# Shaping a minibinder for an archaeal cofactor biosynthesis protein

Target, a dinitrogenase iron-molybdenum cofactor biosynthesis protein from Archaea: MKKIAFPVNDQKGIDGTISGHFGAAKYFFLVDVDEQSRDVKDQSFIDNPPHSLGGCMMPVRLLAENGANMLVVGGIGMRPLMGFRQAGITVMHNSNPDVTIGALVKDLDKLPIIDQSTCGGH

Starting binder, 82 residues: SEKMMKLFDLWARLWKELQEFVKKNAGDDPKKFEKVVDKFLNQKFEEIISELKKAGFEDPKAAAEFFSNFMKGDMLDYLNSQ

Here is the predicted structure of the unmutated complex.
Amino acid sequence: MKKIAFPVNDQKGIDGTISGHFGAAKYFFLVDVDEQSRDVKDQSFIDNPPHSLGGCMMPVRLLAENGANMLVVGGIGMRPLMGFRQAGITVMHNSNPDVTIGALVKDLDKLPIIDQSTCGGH
Amino acid sequence: SEKMMKLFDLWARLWKELQEFVKKNAGDDPKKFEKVVDKFLNQKFEEIISELKKAGFEDPKAAAEFFSNFMKGDMLDYLNSQ
């Protein structure tokens, strides 16, 4: 069982797409997935806290406290990437903004892991 | 982990204190932001080392350097986005 986080701007769930702006997303969509079957066992939304409360470390704290194992992003800066890695959260890259979250879950093993930031700064 | 939760608690406290320090010492003047942020973090460095040692970080000085550099970058990005 893995808990996967997706940054989103609406509450369309598995029919929605991820936000292109990790830090600016309104919510995180959390999905509990059986790793072998890729069945969705649970799903929920949490609010993304404002950066005024602690910068880019606030989403790291939020996802860690909610037990997230994985995060799927379109892009991420070096600082939050290092924060997620220290919290034990694997960050994966989705290069296609039009793919639904349901499809991402089904093809989870095809998403590359971000081990080094390629995004310049913030 | 308990170590990471202590790190997050320290971060949240110092972030708030740093915001207040910037308002008091730089106001809205972007030319002062980096210098004022550096002053705060330099003044707090020994406290950061001590708190990270208590939290169980094996190399608390290296962790404090990392922590300070992260907070500097995040705060400056936040201030310049306002």

The target site comprises helical residues H51 to L53, a loop from G54 to C56, a helical stretch from M57 to E65, and another from R79 to A87. Binder helices 1 and 3 face it. All structures and effects on binding here are computed, not measured.

Each mutant is built on and compared with the baseline, the best design so far. Changes always refer to the binder.

## Mutant 1

What does F8I + Y78F do to the starting design?

Prediction: Affinity falls, and the model cannot place the binder confidently. In the baseline, helix 1's F8 lies against target M57, V60, R61 and A64, while helix 3's Y78 meets target H51 and S52. Isoleucine may cover less of that broad patch than a ring does, though neither change is tested alone.

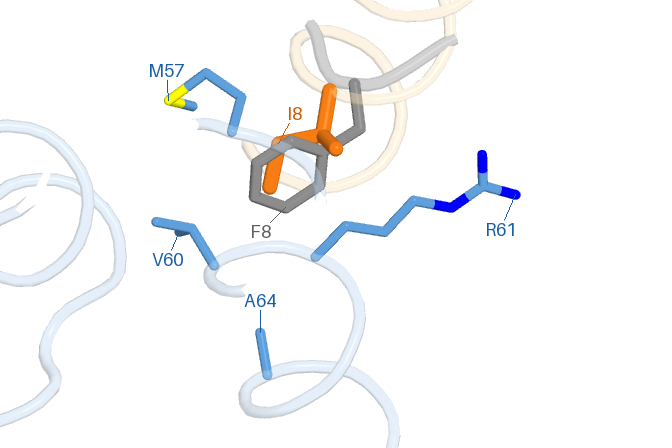
F8I near target M57, V60, R61 and A64, with the old side chain gray, the new one orange and target residues blue. Here and below, any dashes link polar atoms that lie close in one sampled model; the description keeps to bonds found in a majority of the models.

## Mutant 2

How does F8I + G73K + Y78F compare with the baseline?

Prediction: Affinity falls sharply, with no reliable pose. Binder G73, in helix 3, only grazes target R79. G73K is the sole difference from mutant 1, so it appears to add to the loss, perhaps through crowding or charge repulsion.

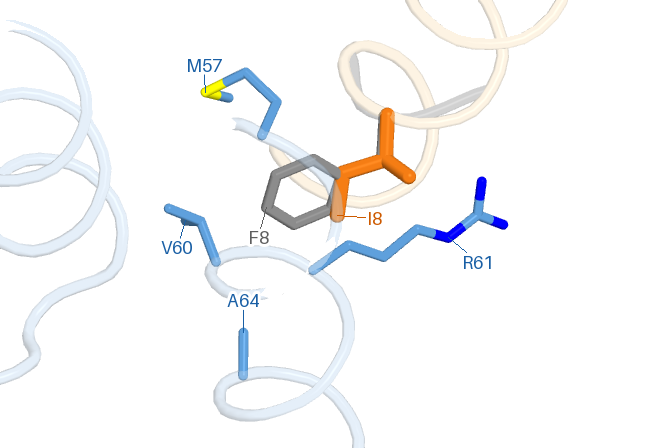
F8I, overlaid on the earlier pose, near target M57, V60, R61 and A64.

## Mutant 3

What follows from L7V + F8Q + F70I?

Prediction: A large fall in affinity leaves the binding geometry uncertain. Binder L7 has no steady target contact, but F8 and helix 3's F70, which rests on target R79, both lose their rings. Polar glutamine probably suits the largely hydrophobic patch under F8 poorly.

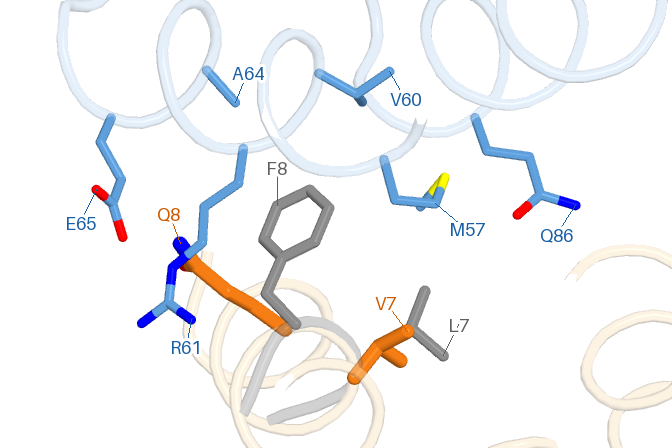
F8Q + L7V, overlaid on the earlier pose, near target M57, V60, R61 and Q86.

## Mutant 4

How does helix 3 respond to F66L + F70D + D77H?

Prediction: Affinity falls steeply, and no dependable pose emerges. Baseline F66 contacts target M82, while F70 and D77 engage target R79. The mutant removes two aromatic surfaces and the acid of D77's salt bridge, any of which could matter.

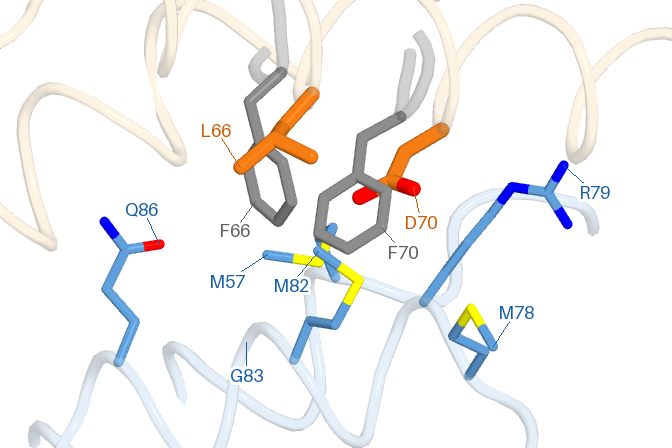
F70D + F66L near target M57, R79, M82 and Q86.

## Mutant 5

What is the effect of W11Y + F70M?

Prediction: Affinity rises. In helix 1, Y11 keeps tryptophan's contact with target M57 but loses its hydrogen bond to the target G54 backbone. M70 retains target R79 and adds M57 and M82, suggesting that a flexible hydrophobic chain fits well between them. Binder W15 trades target L53 for H51, and binder D74 gains a hydrogen bond to that histidine. Both changes enter the baseline, their separate shares unknown.

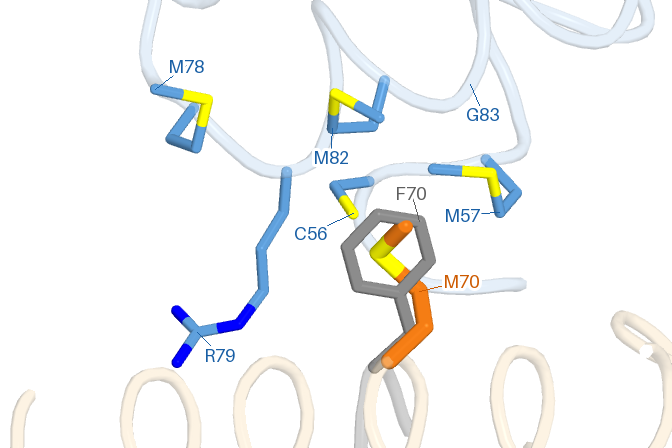
F70M near target C56, M57, R79 and M82.

## Mutant 6

Where does M5Q + D9N + F66Y take the design?

Prediction: Affinity falls. In helix 1, Q5 loses methionine's contact with target E65, and N9 reduces the salt bridge with target R61 to a hydrogen bond. Y66 still meets target M82. Binder F8 gains target A64, but M70 loses target M57. Weaker charge pairing and packing plausibly contribute.

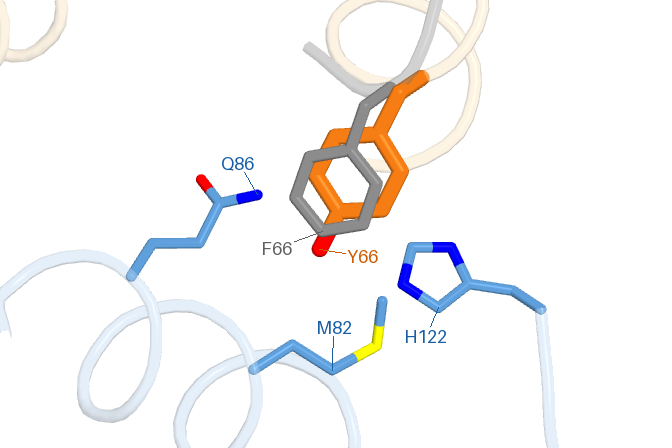
F66Y near target M82, Q86 and H122.

## Mutant 7

What happens with F66Y + M70L?

Prediction: The mutant's affinity falls. Position 66 shifts from target M82 to Q86, and L70 keeps target M57 and R79 but also loses M82. Leucine's shorter reach and tyrosine's added hydroxyl may leave that methionine less well covered.

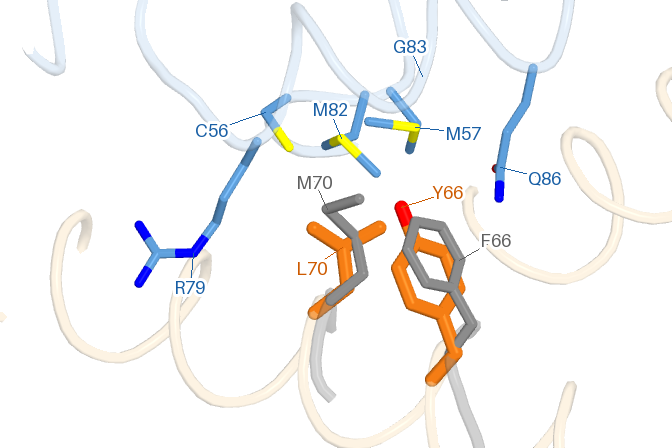
M70L + F66Y near target M57, R79, M82 and Q86.

## Mutant 8

How does A12I + A63S + N80R fare?

Prediction: Affinity rises sharply. Helix 1's A12 only brushes target L53, whereas I12 nestles against target G54, M58 and R61. Binder K16 also picks up target L53. In helix 3, positions 63 and 80 have no steady target contact before or after. Filling spare room with isoleucine is the likeliest explanation, although it is not isolated. All three changes carry forward.

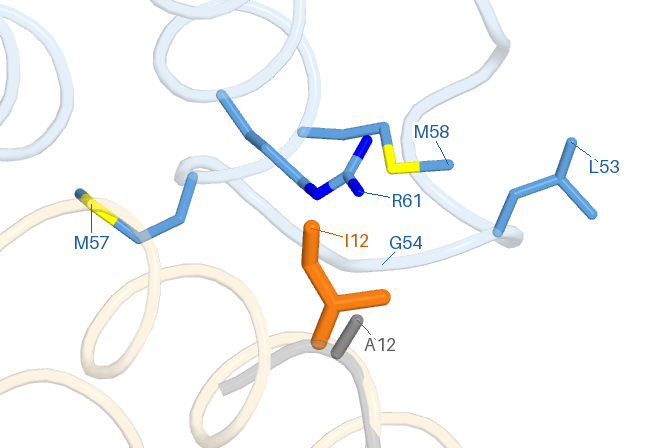
A12I near target L53, G54, M57, M58 and R61.

## Mutant 9

What does I12Q + D74W + Y78Q bring?

Prediction: Affinity falls heavily, and the pose becomes uncertain. Baseline D74 hydrogen-bonds to target H51 and the C56 backbone while resting against target G55 and C56. Tryptophan cannot reproduce that acceptor role. The glutamines also put polar groups where I12 and Y78 supply packing, so several causes are possible.

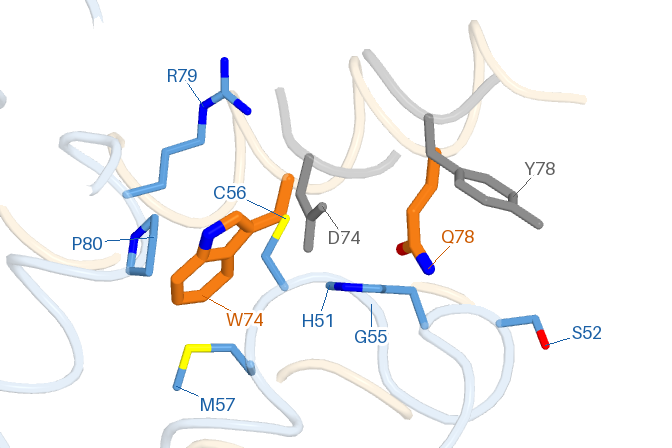
D74W + Y78Q near target H51, S52, G55 and C56.

## Mutant 10

What comes of G73D + D74F?

Prediction: There is a large fall in affinity, with no trustworthy placement. Phenylalanine cannot make D74's hydrogen bonds to target H51 and C56. An aspartate one position earlier, near target R79, does not compensate, perhaps because it points elsewhere on the helix.

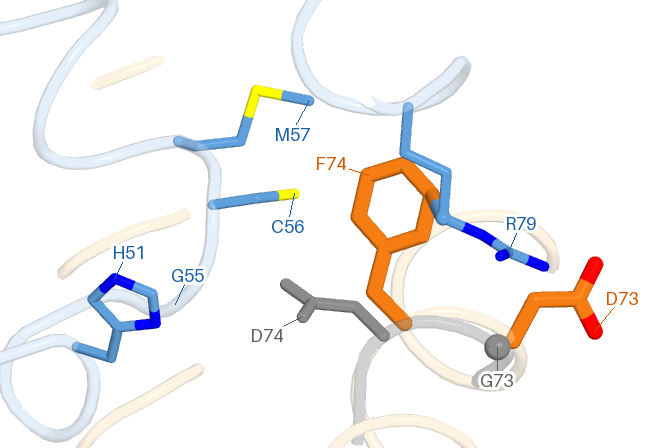
D74F + G73D near target H51, G55, C56 and R79.

## Mutant 11

How does F8M + G73V + D74S affect binding?

Prediction: Affinity falls far below the baseline, without a confident pose. Serine is shorter than aspartate and uncharged, so it may not span target H51 and the C56 backbone. Valine adds bulk near target R79, and methionine replaces the ring lying on target M57, V60, R61 and A87.

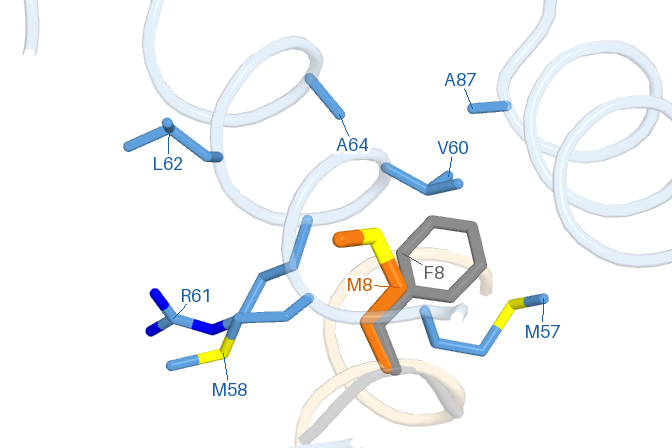
F8M, overlaid on the earlier pose, near target M57, V60, R61 and A87.

## Mutant 12

What does F8M + D9E + K16Q do in helix 1?

Prediction: Affinity falls. M8 keeps target V60 and R61 but loses M57 and A87. E9 retains its charge yet loses the salt bridge to target R61, suggesting that length matters too. Binder M5 also leaves that arginine. Q16 and W15 gain backbone hydrogen bonds to target L53 and S52, respectively, but lose packing on them. Because a pose survives here, F8M alone seems unlikely to explain mutant 11.

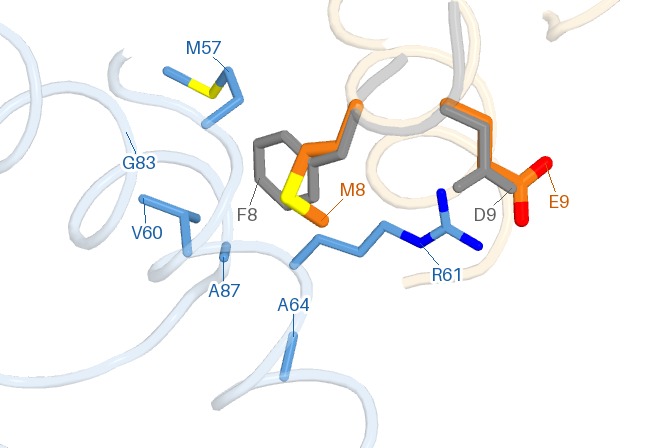
F8M + D9E near target M57, V60, R61 and A87.

## Mutant 13

What results from M5V + I12D + G73E?

Prediction: Affinity falls markedly, and the binder has no reliable placement. Aspartate puts a charge where I12 fits against target G54, M58 and R61, which could be costly even beside an arginine. Valine also shortens the chain touching target R61 and E65, and position 73 gains bulk and charge.

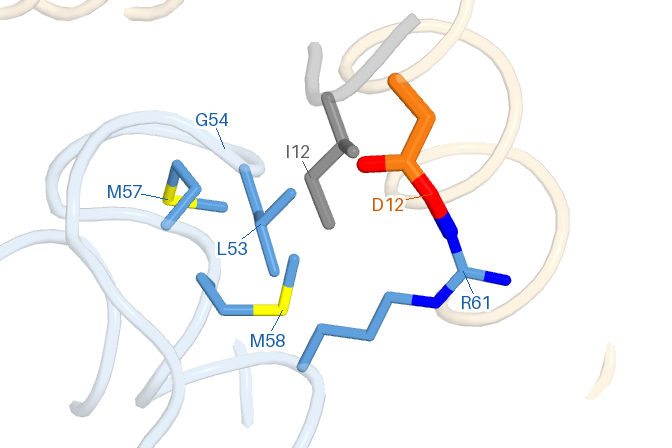
I12D near target G54, M57, M58 and R61.

## Mutant 14

How does D74N + D77N compare?

Prediction: A steep fall in affinity accompanies an uncertain pose. Asparagine nearly matches aspartate in shape but is neutral. It cannot form D77's salt bridge with target R79, and it has only one acceptor oxygen where D74 serves target H51 and C56. At least one of these carboxylates appears important.

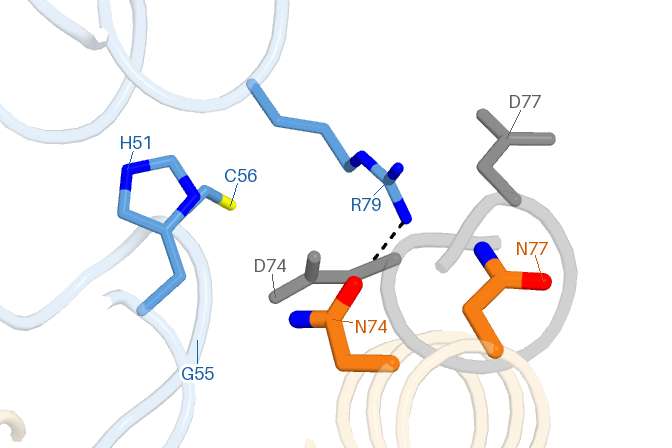
D74N + D77N near target H51, G55, C56 and R79.

## Mutant 15

What is the outcome of K16M + G73Y + Y78V?

Prediction: Affinity falls sharply. M16 still contacts target L53, and Y73, like glycine, only grazes target R79. V78 keeps target H51 but loses S52, while binder W15 gains a hydrogen bond to that serine's backbone. Losing the ring at 78 may contribute, but these modest contact differences do not explain so large a fall.

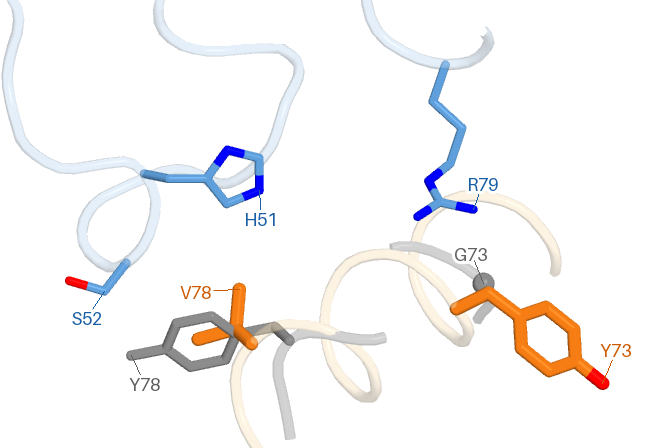
Y78V + G73Y near target H51, S52 and R79.

## Mutant 16

What happens with F8Y + Y11F?

Prediction: Affinity is essentially unchanged. Y8 keeps target M57, V60 and R61 but loses A87. F11 keeps target M57 and adds C56, which binder M70 also reaches. Both positions seem to tolerate either ring, although opposing effects could cancel. The baseline stays.

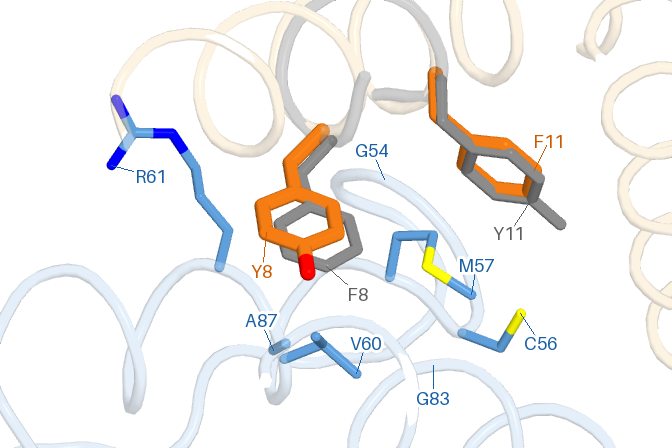
F8Y + Y11F near target C56, M57, V60, R61 and A87.

## Mutant 17

What does M4N + F66V + Y78F do?

Prediction: Affinity rises. Helix 1's M4 simply rests on target Q86, whereas N4 also hydrogen-bonds to its side chain and backbone, a plausible source of the gain. Binder L7 and F8 reach that glutamine too, and M70 adds target C56. F66 has no steady contact in this baseline, and V66 only skims target M82. F78 keeps target H51 and S52, suggesting that the hydroxyl is dispensable and pointing to F8I in mutant 1. All three changes are kept.

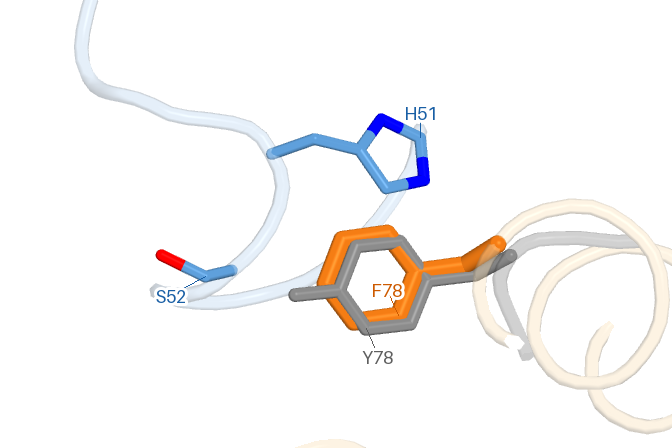
Y78F near target H51 and S52.

## Mutant 18

How does N4F + D74K fare?

Prediction: Affinity falls greatly, and no confident pose remains. Phenylalanine cannot make N4's hydrogen bonds to target Q86. Lysine replaces the acceptor facing target H51 and C56 with a long, positive donor. Either could disrupt binding.

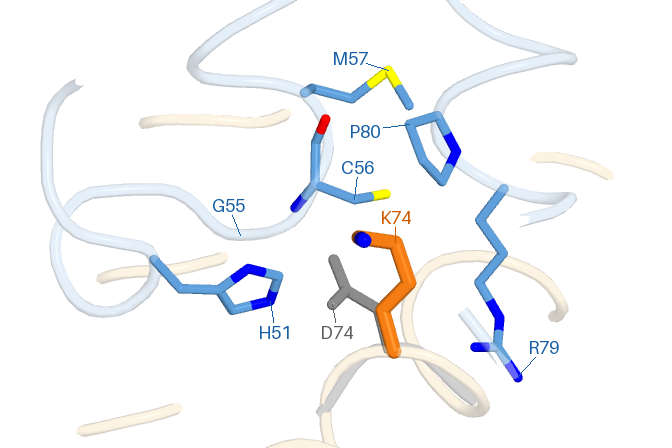
D74K, overlaid on the earlier pose, near target H51, G55, C56 and R79.

## What this target wants

The best design is mutant 17, which carries M4N + W11Y + A12I + A63S + F66V + F70M + Y78F + N80R. Its predicted affinity is far above the start's, and its modelled interface is confident.

Final binder: SEKNMKLFDLYIRLWKELQEFVKKNAGDDPKKFEKVVDKFLNQKFEEIISELKKAGFEDPKASAEVFSNMMKGDMLDFLRSQ

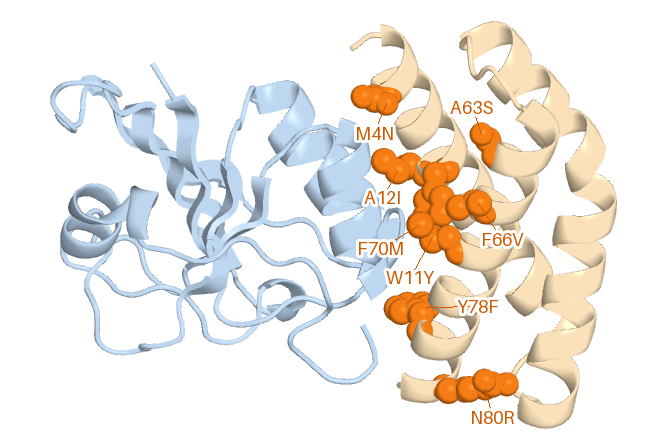
The final complex, with the target pale blue, the binder pale orange and side chains that differ from the start as orange spheres.

On binder helix 1, the predictions favor an aromatic ring at 8 over target M57, V60 and R61, a phenyl or phenol ring at 11 against target M57, and isoleucine at 12 beside target G54 and M58. Around these, binder N4 hydrogen-bonds to target Q86, M5 and D9 engage target R61, and K16 meets target L53. Binder W15, never varied, covers target H51, S52, G54 and G55.

On helix 3, they favor methionine at 70 reaching target M57 and M82, aspartate at 74 for target H51 and the C56 backbone, aspartate at 77 for target R79, and a ring at 78 against target H51 and S52.

The predictions argue against replacing binder G73, D74 or D77, since every mutant that does so falls far in computed affinity. They also disfavor polar residues at 12 and nonaromatic ones at 8 or 78. Because the changes come in groups, these preferences are inferences from recurring patterns.